Biochemist: How does a binder grip a surface where acidic side chains crowd around a few hydrophobic ones, when burying a charge without a partner is so costly? That is the problem on a helix and strand of PurS, a phosphoribosylformylglycinamidine synthase subunit from Alphaproteobacteria.

The target sequence is: MTIDVIIDIFPKKEVLNPETEAVKKTLSNLGYKNIDELVLSKQIKLSFKNLNEEDCIYQSKLMCDQILVNTNIQDYEISLLKKD

The starting binder, a nanobody, is: QVQLVESGGGLVQAGGSLKVSCAASGRKLPLIIMAWFRQAPGKEREFVSGIELKGDTNYADSVKGRFTISRDNTKNTVSLQMDSLKPEDTAVYYCAASNKLSPHFQREESYSYWGQGTQVTVSS

The predicted pose of the binder on its target:
Amino acid sequence: MTIDVIIDIFPKKEVLNPETEAVKKTLSNLGYKNIDELVLSKQIKLSFKNLNEEDCIYQSKLMCDQILVNTNIQDYEISLLKKD
Amino acid sequence: QVQLVESGGGLVQAGGSLKVSCAASGRKLPLIIMAWFRQAPGKEREFVSGIELKGDTNYADSVKGRFTISRDNTKNTVSLQMDSLKPEDTAVYYCAASNKLSPHFQREESYSYWGQGTQVTVSS
């Protein structure tokens, strides 16, 4: 009936992310000093109707490259949501 | 739980051809990307070729024009046809796959599932 795609968008590892640094500093000031890594990310869920899995993934990839992701500073991962 | 099983490895003379195959089991959703990596003795494992669900392919420069990757989405299999083989192609060939698509298809970290490998030996 419908096919759901999950898009996870997160900063590139090699690019400094000011929001992440601010959150890390705040957590350190609050006494949380054993954090090895902090990553701030967003998730977009797309629901497609009348489209097969192959095309859902392909269209999601195009959307990421065209508008959803700033590929200079961000990476992404696209997956299908499990259905039983 | 996804299981990847390679087959088709063996010994072949330089200039010859060989086809390796990988079958995925234990999964109802299609694997979004499937790939082959290889590791020669004493060397780092390296990307050979990958194929996306819709059929887009990628090849390492060292094998481009000699190797052809293909997949059968109904059987969840991926194959690598290796032509014009050289002794330098001698390695354990690993099947890899992921249920996630990443733009970094040449990185091992982009793949969640790995086979045990099949030996390909090219004699001079």

Structural biologist: All structures and binding effects here are computed, with none measured. Numbering runs sequentially along each chain, without an antibody scheme. Initially, the binder's CDR1 spans helix and strand, CDR2 faces the helix, and CDR3 follows the strand. Each mutant is compared with the parent sequence, meaning the best design so far.

Biochemist: Does K to Y at position 100, with L to V at position 101, compromise predicted recognition of the target?

Structural biologist: Yes, severely. In the parent's CDR3, K100 forms a salt bridge with target E77, while L101 rests against target K61 and I78 and shares a backbone hydrogen bond with I78. The mutant has no reliable docking position. Tyrosine lacks the charge and valine has less reach, so either could be responsible.

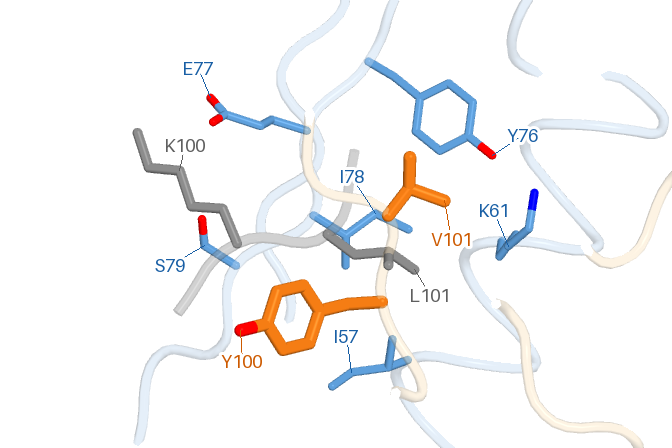
Binder substitutions K to Y at position 100 and L to V at position 101 appear near target K61, E77 and I78, with old side chains gray, new ones orange and target residues blue. Here and below, any dashes link polar atoms that lie close in one sampled model; the description keeps to bonds found in a majority of the models.

Biochemist: Does the mutant with N to H at position 99 and L to S at position 101 show enhanced predicted affinity?

Structural biologist: No, it is greatly diminished, with no convincing complex. Binder N99 only grazes the target's I78 to L80 stretch. Putting small, polar serine in place of the better-connected L101 seems the likelier cause, though neither substitution is isolated.

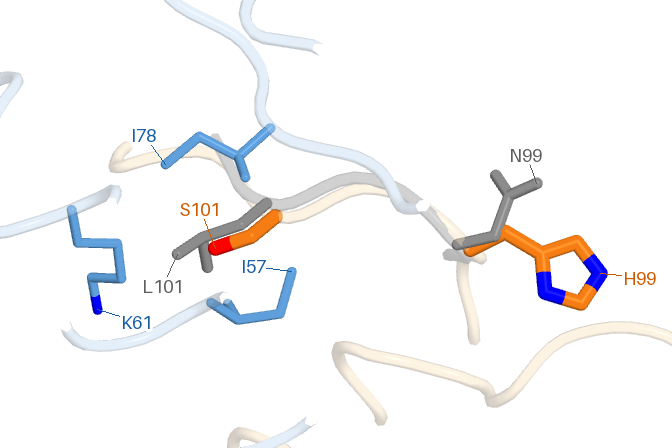
N to H at position 99 and L to S at position 101, with target I57, K61 and I78.

Biochemist: Evaluate the effect of S to P at position 102 on affinity.

Structural biologist: No discernible effect is predicted. Either residue at this CDR3 position just brushes target Y76 and E77, although binder P103 gains contact with target D75. The loop apparently tolerates proline's rigidity, but the parent stays.

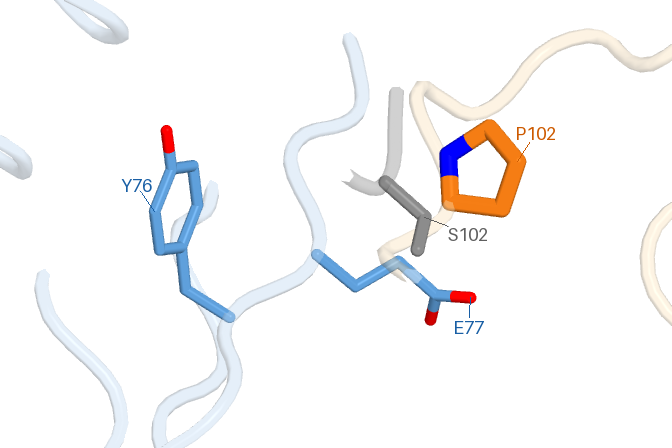
S to P at position 102, with target Y76 and E77.

Biochemist: Does L to E at position 29 enhance binding in the model?

Structural biologist: No, predicted binding is essentially unaltered. L29 in CDR1 leans on target K82. Glutamate might be expected to pair with that lysine, yet it makes no lasting contact. The original packing seems to matter little, and we keep the parent.

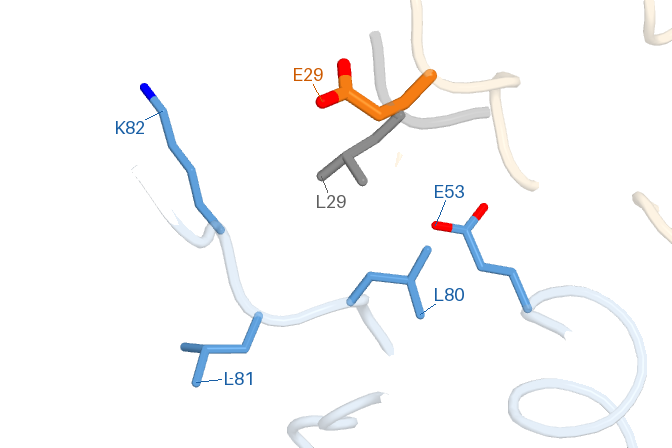
L to E at position 29, with target E53, L80 and K82.

Biochemist: Suppose someone swaps in I to L at position 32 and L to I at position 101. Would that be a predicted upgrade?

Structural biologist: No, more of a wash, so neither is adopted. In CDR1, residue 32 keeps target I57 and trades S79 for L80. Binder I101 retains both packing and the backbone bond with target I78, but loses K61. Both substitutions preserve hydrophobic bulk, though a tie could hide opposing effects.

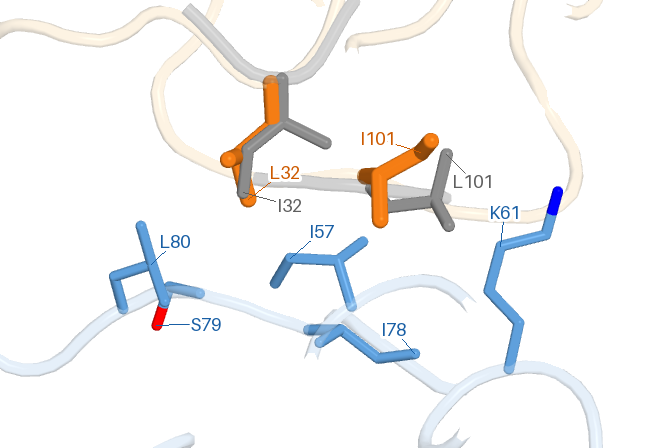
I to L at position 32 and L to I at position 101, with target I57, K61, I78 and L80.

Biochemist: Does L to K at position 53 compromise recognition?

Structural biologist: Yes, recognition is predicted to suffer. L53 in CDR2 lies against target E54, whereas the lysine forms a salt bridge with target E53. Meanwhile, binder E52 loses its bridge to target K61, and binder P30 and L101 lose their packing on target E53 and I78, respectively. One new ion pair apparently cannot repay that disturbance.

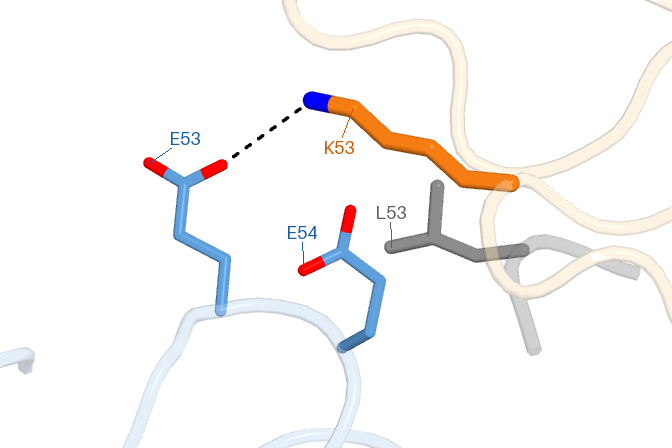
L to K at binder position 53, with target E53 and E54.

Biochemist: Does the mutant with P to E at position 103 show enhanced affinity over the parent?

Structural biologist: No, its predicted affinity is diminished. P103 in CDR3 sits against target Y76. Glutamate keeps that contact and adds a hydrogen bond to the Y76 backbone, but brings a negative charge close to target D75. The repulsion probably outweighs the extra bond.

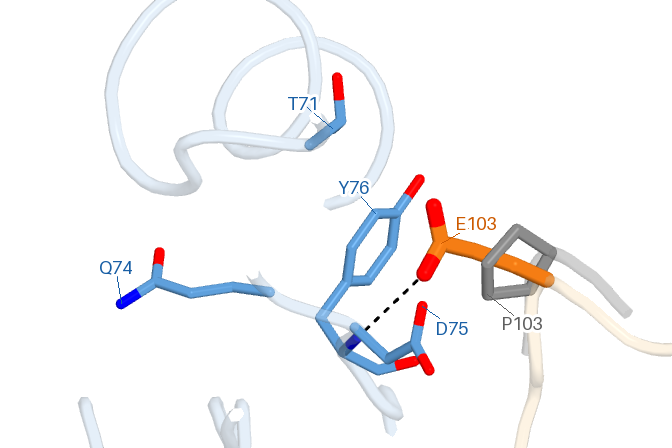
P to E at position 103, with target D75 and Y76.

Biochemist: What is the effect on affinity of L to R at position 101 with S to A at position 102?

Structural biologist: Predicted affinity decreases sharply, and no dependable binding mode emerges. Binder position 102 makes little contact and tolerates proline, so suspicion falls on the arginine. It puts a positive charge where leucine meets target I78 and the similarly positive K61.

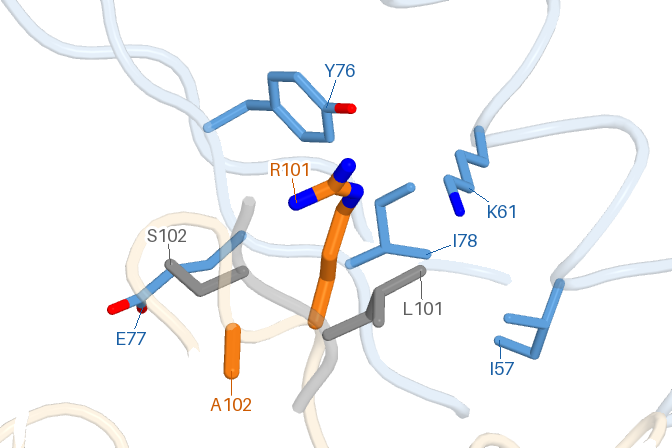
L to R at position 101 and S to A at position 102, laid onto the parent's pose with target I57, K61 and I78.

Biochemist: Does I to L at position 32, on its own, enhance binding?

Structural biologist: Yes, the prediction improves, and this mutant becomes the parent sequence. Leucine again keeps target I57 and exchanges S79 for L80. Branching farther from the backbone may suit it to those two hydrophobic side chains. The gain comes even though binder L101 loses its packing on target K61 and I78. It also suggests that isoleucine at 101 cancels the benefit in the earlier pair.

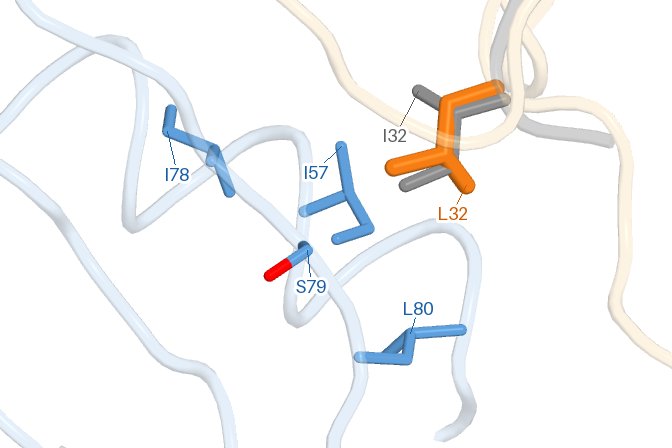
I to L at position 32, with target I57, S79 and L80.

Biochemist: Would swapping in P to I at position 30 be an upgrade for binding?

Structural biologist: No, a predicted downgrade. Both residues pack from CDR1 against target E53 and L80, so the contacts do not explain it. Proline may help by holding the loop in shape.

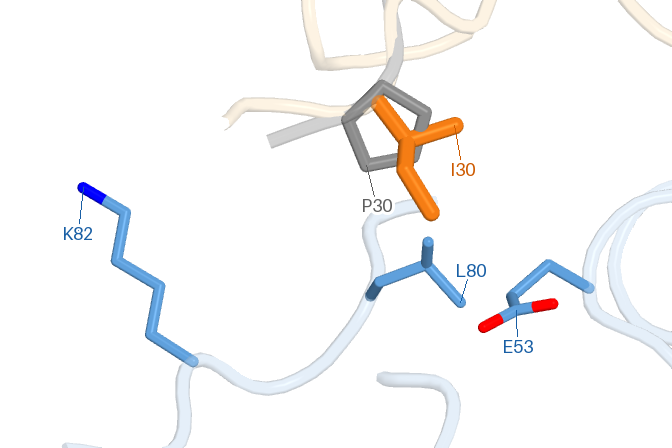
P to I at position 30, with target E53, L80 and K82.

Biochemist: Does D to E at position 56, with F to I at position 105, compromise recognition?

Structural biologist: No, predicted recognition improves, and both pass into the new parent sequence. D56 in CDR2 scarcely reaches target Y58 and K61, while glutamate, one methylene longer, settles against Y58. Binder L53 also gains contact with target E53. Neither residue at CDR3 position 105 touches the target consistently, but an effect on loop shape is possible, so the credit stays with the pair.

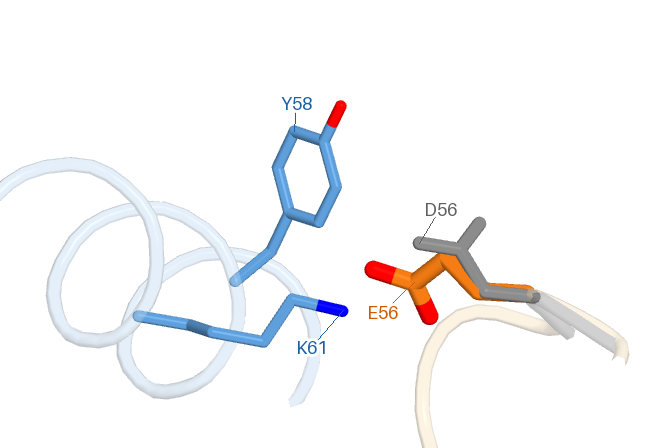
D to E at position 56, with target Y58 and K61.

Biochemist: Does the mutant with K to S at position 54 and P to S at position 103 show enhanced affinity?

Structural biologist: No, its computed affinity is comparable, and the parent stands. In CDR2, residue 54 keeps target Y58 but gives up packing on E54 and a salt bridge with D55. Binder S103 still rests on target Y76 and adds hydrogen bonds to its backbone. Binder E56 trades Y58 for a bridge to target K61, and binder H104 gains a hydrogen bond to target K12. These gains and losses may balance.

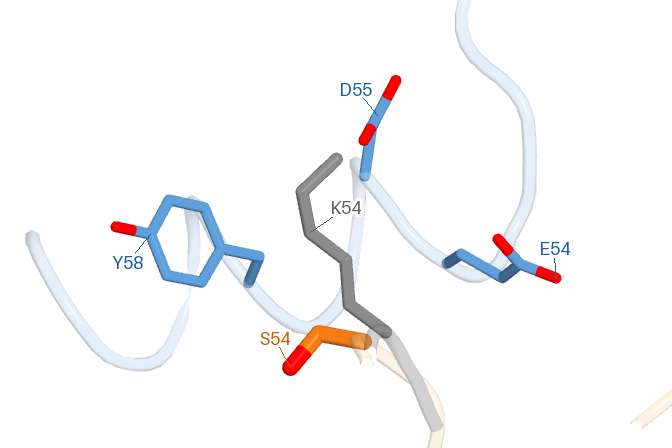
K to S at binder position 54, with target E54, D55 and Y58.

Biochemist: Evaluate N to K at position 99 together with P to S at position 103.

Structural biologist: Affinity is predicted to decrease. Binder K99, like the asparagine, only skims target I78 and S79. Binder S103 hydrogen bonds to target D75 and the Y76 backbone, and binder R107 and E109 form salt bridges with target E14 and K13, respectively. However, binder P30 loses target E53, and binder L32 loses target S79 and L80, both of which it touches in the current parent. Extra polar contacts seem a poor exchange for CDR1 packing, though neither substitution can be singled out.

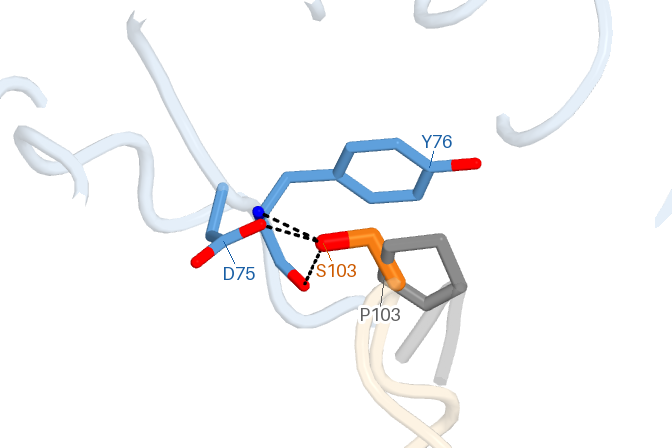
P to S at position 103, with target D75 and Y76.

Biochemist: Does L to H at position 32 enhance binding?

Structural biologist: No, it greatly reduces predicted binding, leaving no credible placement on the target. Leucine nestles against target I57, S79 and L80. A rigid, polar ring probably fits that largely hydrophobic spot badly.

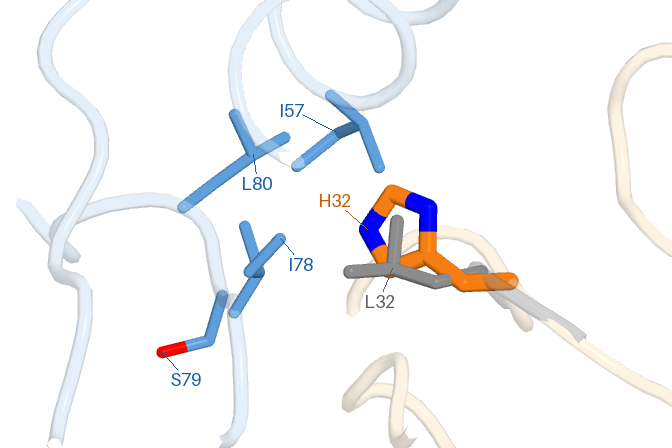
L to H at position 32, with target I57, S79 and L80.

Biochemist: Suppose someone tries L to F at position 32 instead. Is that an upgrade?

Structural biologist: No, a large predicted downgrade. Phenylalanine reaches target I57 and L80 but misses S79. Binder K100 and L101 gain some packing, while binder P30 loses target E53 and binder E52 loses its packing and salt bridge with target K61. The bulky ring may shift the neighbouring loops. Together with histidine, it suggests that shape matters here as well as hydrophobicity.

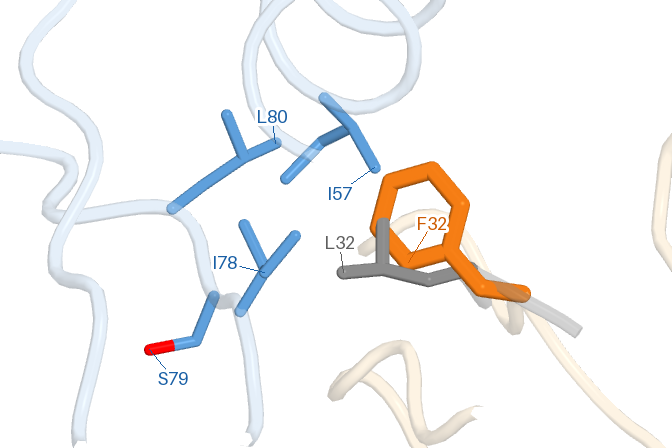
L to F at position 32, with target I57, S79 and L80.

Biochemist: Does S to L at position 102, with H to E at position 104, compromise recognition?

Structural biologist: Yes, heavily, and the prediction offers no trustworthy complex. In the parent's CDR3, H104 packs against target D75 and hydrogen bonds to it. Glutamate would set one carboxylate against another, a plausible cause, though added bulk at the lightly engaged position 102 could contribute.

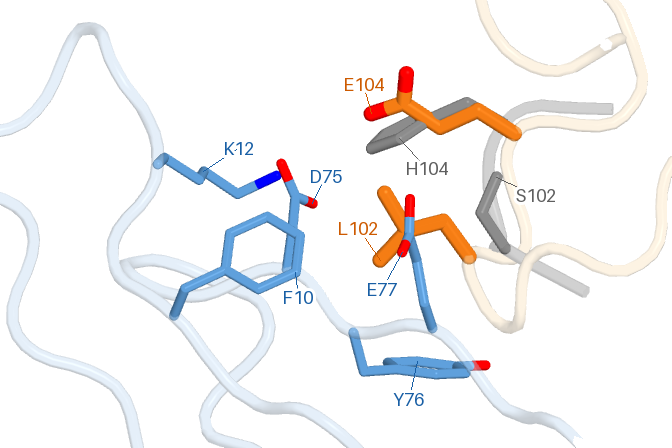
S to L at position 102 and H to E at position 104, laid onto the parent's pose with target D75, Y76 and E77.

Biochemist: Does the mutant with L to I at position 29 and P to T at position 30 show enhanced affinity?

Structural biologist: No, predicted affinity is much diminished, and the docking is uncertain. By now, binder L29 hardly meets target K82, whereas binder P30 sits against target E53 and L80. Since isoleucine at 30 also fares worse, losing proline is the likelier explanation.

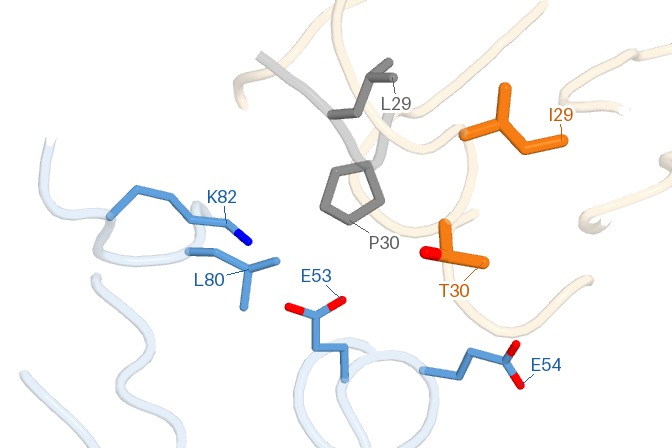
L to I at position 29 and P to T at position 30, laid onto the parent's pose with target E53, L80 and K82.

Biochemist: Evaluate the effect of P to E at position 30 with L to K at position 53.

Structural biologist: Predicted affinity falls steeply, with no well-defined complex. Both original residues touch target E53, and binder L53 also covers target E54. The mutant makes both positions charged, potentially placing a glutamate beside target E53. That fits the earlier losses at each position.

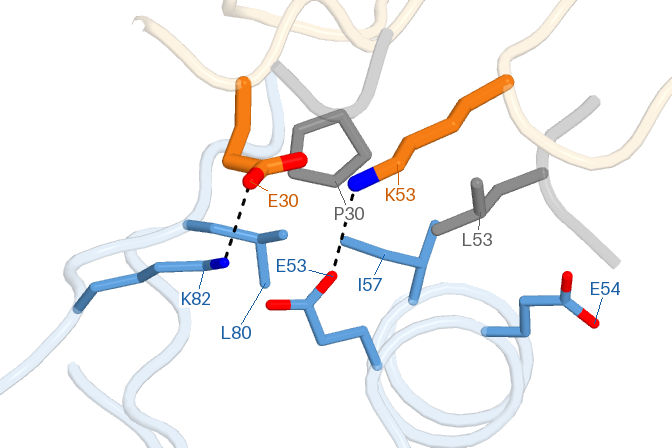
P to E at position 30 and L to K at position 53, with target E53, E54 and L80.

Biochemist: Which design comes out best overall?

Structural biologist: The one carrying I to L at position 32, D to E at position 56 and F to I at position 105. Its predicted binding is far better than the starting design's, although the modelled interface is only moderately certain.

Its sequence is: QVQLVESGGGLVQAGGSLKVSCAASGRKLPLLIMAWFRQAPGKEREFVSGIELKGETNYADSVKGRFTISRDNTKNTVSLQMDSLKPEDTAVYYCAASNKLSPHIQREESYSYWGQGTQVTVSS

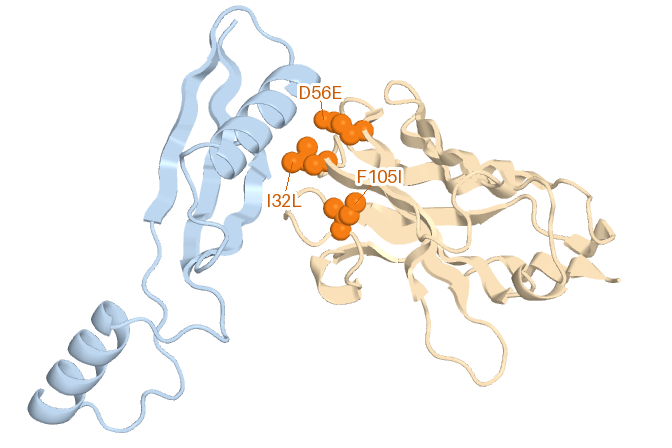
The whole final complex, with the target pale blue, the binder pale orange and side chains that differ from the start as orange spheres.

Biochemist: So what does this target want from a binder?

Structural biologist: The predictions favor closely fitting nonpolar residues surrounded by polar partners. That means binder P30 against target E53 and L80, L32 against target I57, S79 and L80, and L53 against target E53 and E54. Along the strand, they favor binder L101, whose backbone bonds to target I78, and P103 against target Y76.

Around these, the best model pairs binder E52 with target K61, K100 with E77, H104 with D75, R27 with D84, and framework N73 with E54, though none is probed alone. Binder E56 on target Y58 is favored in combination with I105. The bridge from binder K54 to target D55 looks replaceable, and positions 29 and 102 allow some variation.

The predictions argue against aromatic rings at binder position 32, replacing proline at 30, lysine at 53, small or charged residues at 101, and acidic side chains near target D75. Above all, they discourage gaining a salt bridge at the expense of the existing packing.